# Nanobody substitutions against PqqD

The target is pyrroloquinoline quinone biosynthesis protein PqqD.

Target sequence: MEELNTRLAQCYKKDDQLVSREIAGELILVPIRAHANELDSIFTLNETGAWIWEQLDGEKSLAEICSGLVSEFEVNTETAEQDLLEIIQNLEAIQAVVKV

Starting nanobody, numbered sequentially along the chain: QVQLVESGGSLVQPGGSLRLSCAASGRTSSRYHMGWFRQAPGKEREFVAAILGSEGIRNYADSAKGRFTLSRDNTKNTVYLQMNSLKPDDTAVYYCAAVNRYFGFVSAGNVAYWGQGTQVTVSS

Predicted starting complex, target first:
């Protein structure tokens, strides 16, 4: 069973093994280190994704980030929640973020 | 939460054409970057084509440029890959992929949902 409020109460922080650079309004994430059977991949976040990334400080919950996303980008709450949880799951899978 | 179902893969002769479909359910596909990857036997899964966001900038791998055309029908929540001038090297399982729209581009590493794949075989 999946509880939306439980998932949104979690906090995440950026993994220290990535560097970020802004190029042309987008944020590029580059892993500092690669394992043998993993791709050394560059990831790009658009303006909204970059904003979310900057909120991941280990202290703000995903619910707080979602509220900010709604107000800053004029997106409805249901869409913001779904999109946020999804990108956090993607970022966690590539070890870009860590659950606190 | 999103299910992607590919169809349209079959056996075709070199020089032939084929259209692949990817039907999405659960959420509208326009909320994602939608793309196609393929995997030939013994090879890694490789990017073929993507359509970005609801407004539809299209990116193609070099091997697909000029031969493949990607399109989206939002009323059917479906993405199409029209493949023309097919070659034996195009033989692969083709996978539909959905990427969260907050990424800037499509890569295998940022795919949120994969389809089960549809086999394309180009044989002479």
């Amino acid at each position: 069973m999946e509880e939306l409020n439980t998932r949104l109460a979690q906090c995440y922080k950026k993994d220290d093994q990535l560097v970020s650079r802004e190029i042309a309004g987008e944020l590029i994430l580059v892993p500092i280190r690669a394992h043998a059977n993993e791709l050394d991949s560059i990831f790009t976040l658009n303006e909204t994704g970059a904003w979310i990334w900057e909120q991941l400080d280990g202290e703000k919950s995903l619910a707080e980030i979602c509220s900010g996303l709604v107000s800053e980008f004029e997106v409805n709450t249901e869409t913001a929640e779904q999109d946020l949880l999804e990108i956090i799951q993607n970022l966690e899978a590539i070890q870009a973020v860590v659950k606190v | 939460q999103v299910q992607l179902v590919e169809s349209g893969g079959s056996l075709v002769q070199p020089g032939g054409s084929l259209r692949l479909s990817c039907a999405a359910s659960g959420r509208t596909s326009s909320r994602y970057h939608m793309g196609w990857f393929r995997q030939a036997p013994g090879k890694e899964r490789e990017f073929v084509a993507a359509i970005l966001g609801s407004e539809g900038i299209r990116n193609y791998a070099d091997s697909a440029k000029g031969r493949f055309t990607l399109s989206r029908d939002n009323t059917k929540n479906t993405v199409y890959l029209q493949m023309n001038s097919l070659k034996p090297d195009d033989t692969a399982v083709y996978y539909c992929a959905a990427v969260n729209r907050y990424f800037g581009f499509v890569s295998a590493g940022n795919v949120a949902y994969w389809g089960q794949g549809t086999q394309v075989t180009v044989s002479s």

All structures and binding effects here are computed predictions, and none has been tested by experiment.

## The edges of the interface

Problem: With the starting nanobody as the template, what do G109->T and A112->G in its CDR3 loop do?

Solution: The pair is predicted to be harmless, and the template stays. T109 rests against target F43, which glycine only grazes, while G112 gives up alanine's faint contact with target E86. Both positions appear peripheral.

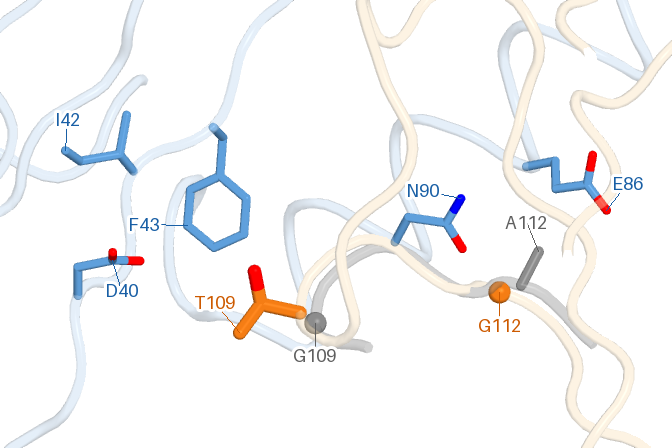
G109->T and A112->G near target F43, E86 and N90, with old side chains gray, new ones orange and target residues blue. Throughout, dashed lines are the polar contacts of just the one model drawn; the discussion ignores those that don't recur across predictions.

Problem: How does a candidate with R27->S in CDR1 and Y102->F in CDR3 fare?

Solution: It is predicted to be harmless too, and is not adopted. Serine loses arginine's contact with target Q82 and its salt bridges to D83 and E86. F102 keeps tyrosine's backbone hydrogen bond with target N46 and its seat among T48, G49, I52, D83 and I87, and also reaches L69. The ring seems to matter more than the hydroxyl here.

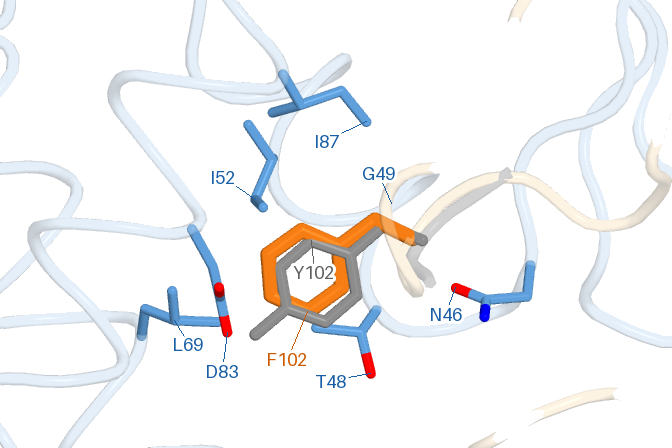
Y102->F among target N46, T48, G49, I52, L69, D83 and I87.

## CDR3 against the target helices

Problem: What happens when N100->S accompanies Y102->F?

Solution: This candidate is predicted to be very harmful, with no reliable model of the complex. In the template, N100 hydrogen-bonds to the backbone of target D83 and to E86, and lies against I87. Since F102 is tolerated in the previous candidate, suspicion falls on serine, which may be too short to make both bonds.

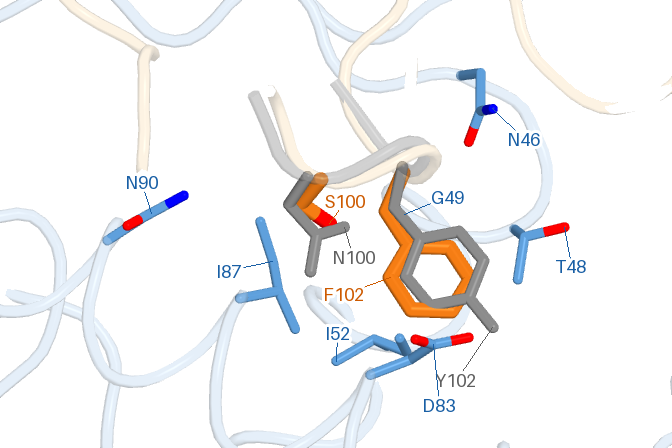
N100->S and Y102->F near target N46, D83, I87 and N90.

Problem: What is the effect of Y102->T alone?

Solution: The substitution is predicted to be severely harmful. The nanobody finds no convincing position on the target, so the template stands. A small, branched threonine probably cannot fill the space that the ring occupies between target G49, I52 and I87.

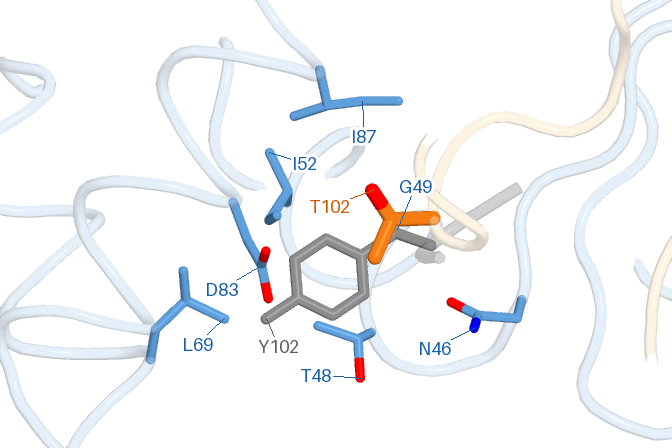
Y102->T among target T48, G49, I52 and I87.

Problem: What does R101->P do in the neighboring position?

Solution: Proline is predicted to be helpful, and this candidate becomes the template. It gives up arginine's salt bridge to target D83 but keeps the backbone hydrogen bond to N46. Binder Y102 gains a hydrogen bond to D83, while binder R31 loses one to target Q82. Proline may steady the loop in a suitable shape, though the contacts alone do not establish this.

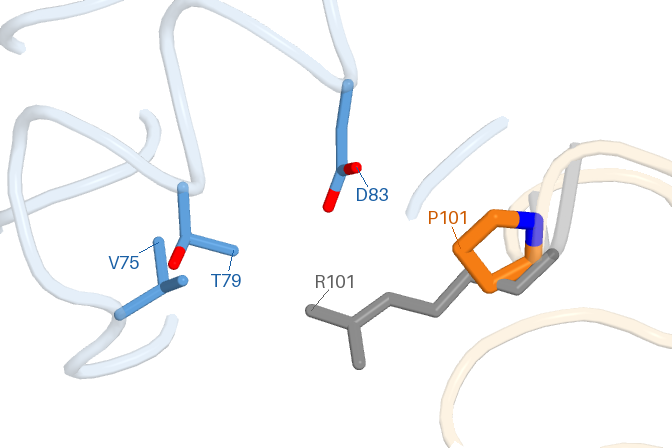
R101->P near target V75, T79 and D83.

Problem: With P101 in place, how do Y102->W and F103->D fare?

Solution: Together they are predicted to be very harmful, and no dependable complex emerges. The template's F103 nestles against target L45, I87, N90 and L91, a mostly nonpolar patch where burying aspartate's charge should be costly. Tryptophan may also crowd the tyrosine site, but the effects cannot be separated.

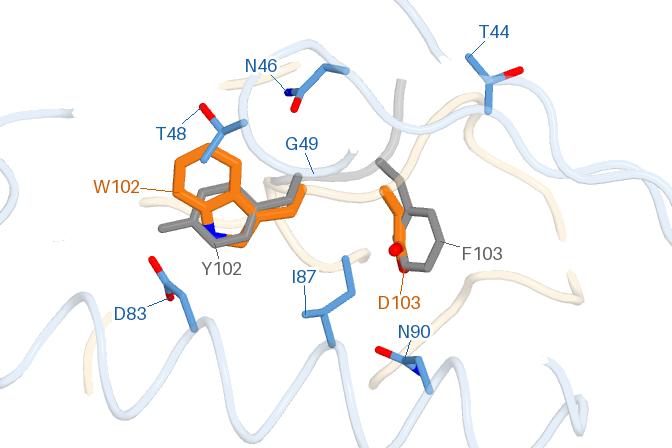
Y102->W and F103->D laid onto the template's pose, near target T44, N46, G49, D83, I87 and N90.

Problem: What follows from Y102->K?

Solution: Lysine is predicted to be strongly harmful, leaving the binding arrangement uncertain. Although acidic target D83 is close, a flexible, charged chain is probably a poor replacement for a flat ring against G49, I52 and I87. The template keeps Y102.

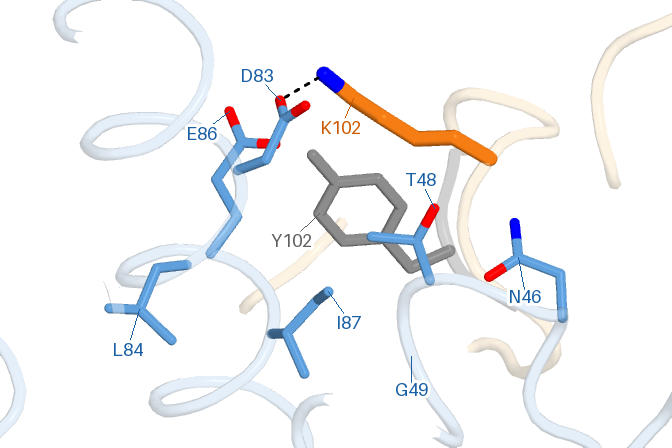
Y102->K near target N46, G49, D83, E86 and I87.

## CDR1 and the target strand

Problem: How does the template respond to R27->I and F103->L?

Solution: The pair is predicted to be harmful, though less drastically, and is set aside. Isoleucine only brushes target Q82, losing arginine's hydrogen bond there and its salt bridges to D83 and E86. L103 keeps target I87 and picks up F43, but loses L45, N90 and L91. Because R27 is dispensable in an earlier candidate, the smaller side chain at 103 is the likelier cause.

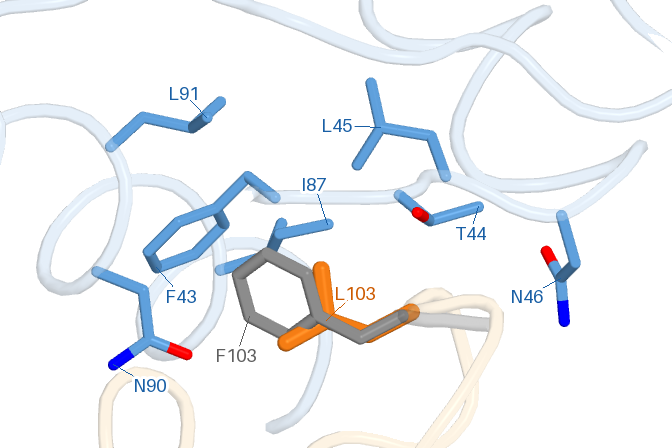
F103->L among target F43, L45, I87, N90 and L91.

Problem: What comes of Y32->V in CDR1 with F105->I in CDR3?

Solution: These substitutions are predicted to be harmless, leaving the template unchanged. Valine loses tyrosine's hydrogen bond and packing with target E86. I105 stays against T44 on the target strand but lets go of F43. Binder P101 now touches target D83, and binder Y102 loses its hydrogen bond to that residue. Neither replaced ring appears essential.

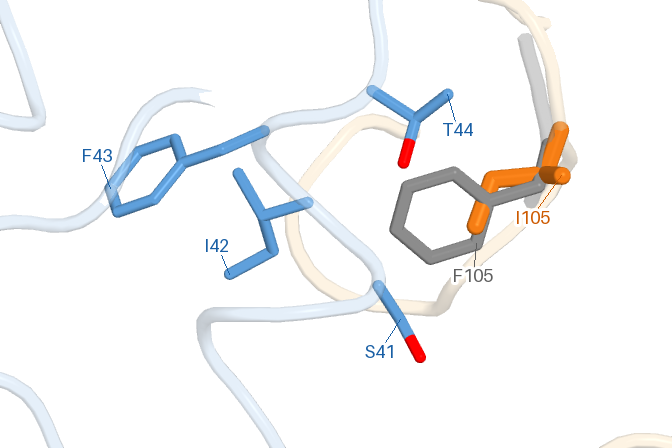
F105->I beside target S41, I42, F43 and T44.

## CDR3 from helix to strand

Problem: What do P101->Y and Y102->Q do together?

Solution: They are predicted to be highly harmful, and the complex cannot be modeled with confidence. Polar glutamine removes the ring that lies against target I52 and I87, while tyrosine at 101 removes any restraint that proline supplies. The result fits the other nonaromatic replacements at 102, although either change could contribute.

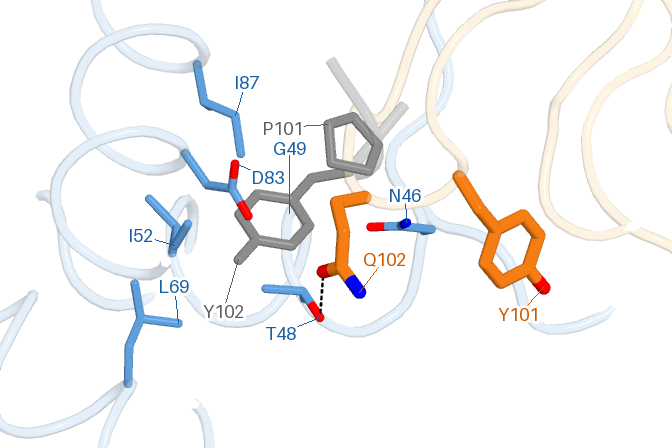
P101->Y and Y102->Q near target N46, G49, I52, D83 and I87.

Problem: How does a candidate carrying N100->L and Y113->F compare with the template?

Solution: The combination is predicted to be very harmful, with no trustworthy placement on the target. Leucine is about asparagine's size but cannot make its side-chain hydrogen bonds, and phenylalanine lacks the hydroxyl through which Y113 can bond to target E86. Stripping polar partners from the acidic helix around D83 and E86 plausibly explains the loss.

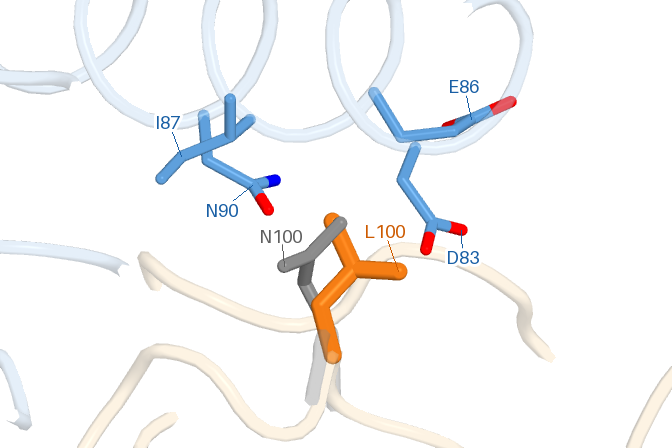
N100->L near target D83, E86, I87 and N90.

Problem: What is the effect of Y102->F with F105->Y?

Solution: This exchange is predicted to be severely harmful, and no clear bound arrangement results. It removes the hydroxyl available to target D83 and adds one beside target F43 and T44. F102 is tolerated earlier, but on a template without P101, so either substitution may be responsible. The known contacts do not explain so large an effect.

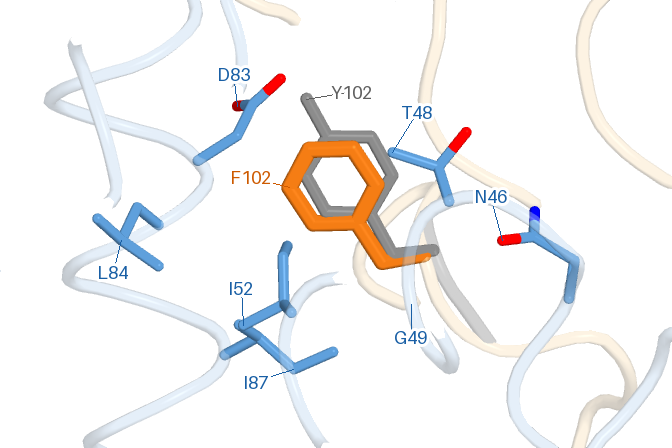
Y102->F among target N46, G49, I52, D83 and I87.

Problem: What happens with F103->W and F105->I?

Solution: This pair is predicted to be helpful, and both substitutions join P101 in the template. W103 retains phenylalanine's contacts with target L45, I87, N90 and L91 and extends to F43. It also hydrogen-bonds to N90 and, through its backbone, to N46. I105 maintains contact with target F43 and T44, while binder Y102 loses its hydrogen bond to D83. A larger ring with an NH donor plausibly suits this nonpolar patch and its polar edge, though tryptophan is never tested alone.

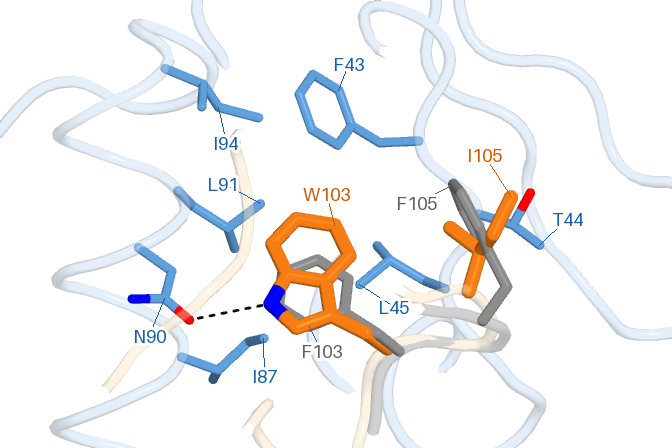
F103->W and F105->I near target F43, T44, L45, I87, N90 and L91.

Problem: On this template, how do N100->K and Y102->F fare?

Solution: The candidate is predicted to be very harmful, yielding no credible complex. Lysine's charge might seem to suit target D83 and E86, but its long chain probably cannot reproduce asparagine's close hydrogen bonds beside I87. A contribution from F102 cannot be excluded.

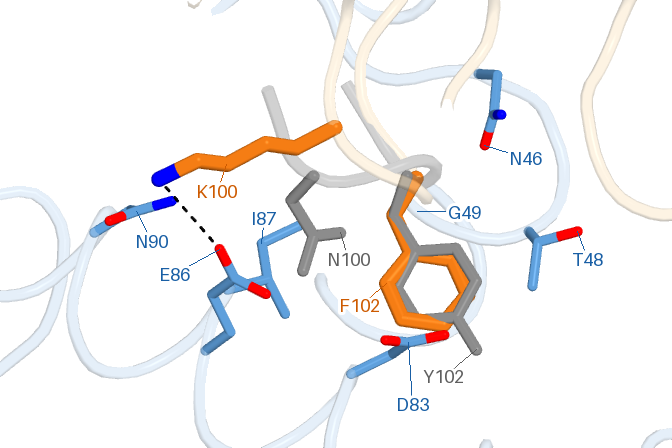
N100->K and Y102->F near target N46, D83, E86 and I87.

Problem: What results from N100->T with P101->E?

Solution: These changes are predicted to be strongly harmful, and the template stays. T100 loses asparagine's hydrogen bonds and only skims target E86, I87 and N90. E101 keeps the backbone bond to target N46 but puts a negative charge near D83, where proline sits in the template. Binder Y102 regains its bond to D83, yet W103 loses its backbone bond to N46, and binder I105 and A112 lose their packing with target T44 and E86, respectively. Lost bonds and charge repulsion may both contribute.

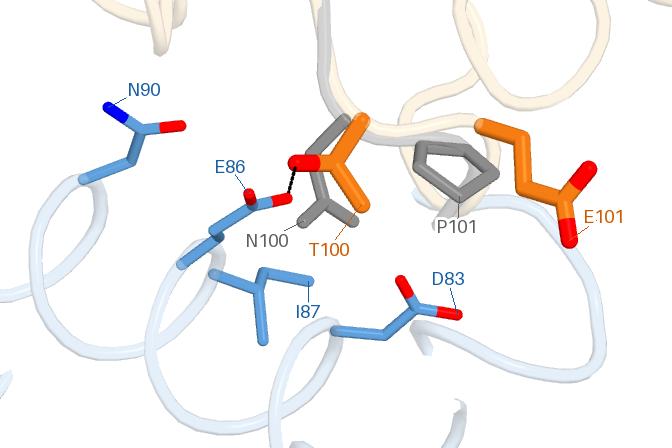
N100->T and P101->E near target D83, E86, I87 and N90.

Problem: What do I105->H and Y113->H do?

Solution: The two histidines are predicted to be helpful, and both enter the template. H105 keeps isoleucine's contacts with target F43 and T44 and adds a hydrogen bond to the T44 backbone. H113 preserves tyrosine's hydrogen bond to target E86, with less packing. A compact polar ring may suit the strand edge, but the pair shares the credit.

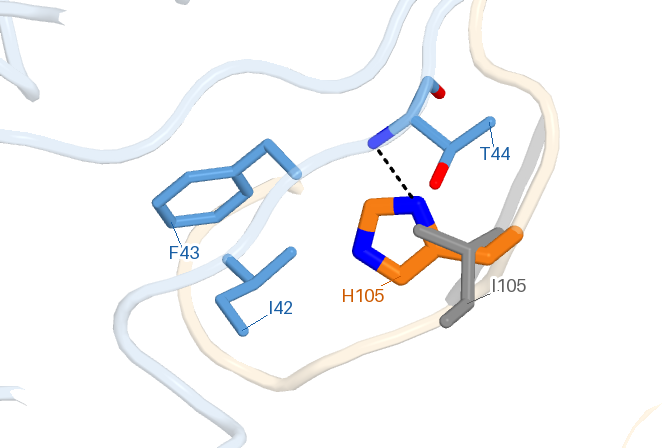
I105->H beside target I42, F43 and T44.

## The whole interface

The best design carries R101->P, F103->W, F105->H and Y113->H. It is predicted to bind far better than the starting nanobody, with a confidently modeled interface.

Final sequence: QVQLVESGGSLVQPGGSLRLSCAASGRTSSRYHMGWFRQAPGKEREFVAAILGSEGIRNYADSAKGRFTLSRDNTKNTVYLQMNSLKPDDTAVYYCAAVNPYWGHVSAGNVAHWGQGTQVTVSS

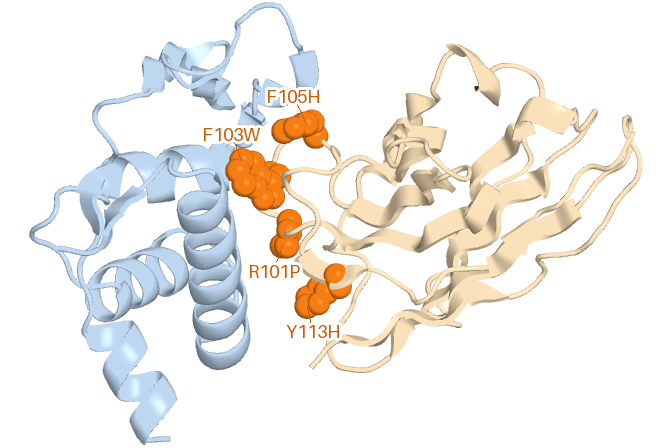
The final complex, with the target pale blue, the binder pale orange and side chains that differ from the start shown as orange spheres.

The predictions favor an interface carried by binder positions 100 to 105. Position 100 suits asparagine, bonded to target D83 and E86; every candidate replacing it fares much worse, though always with a second substitution. Proline is favored at 101. Position 102 wants a tyrosine-sized aromatic ring against target G49, I52 and I87, and 103 a large aromatic, preferably tryptophan, against L45, I87, N90 and L91. Backbone bonds from binder 101 to 104 tie the loop to target N46 and T44. Histidines at 105 and 113 are favored together, bonding to target T44 and E86. Binder positions 27, 32, 109 and 112 appear more forgiving.

The predictions argue against small or charged side chains at 102. With less certainty, because the evidence comes from paired substitutions, they also disfavor a smaller or acidic residue at 103, a negative charge at 101 beside target D83, and F102 combined with Y105.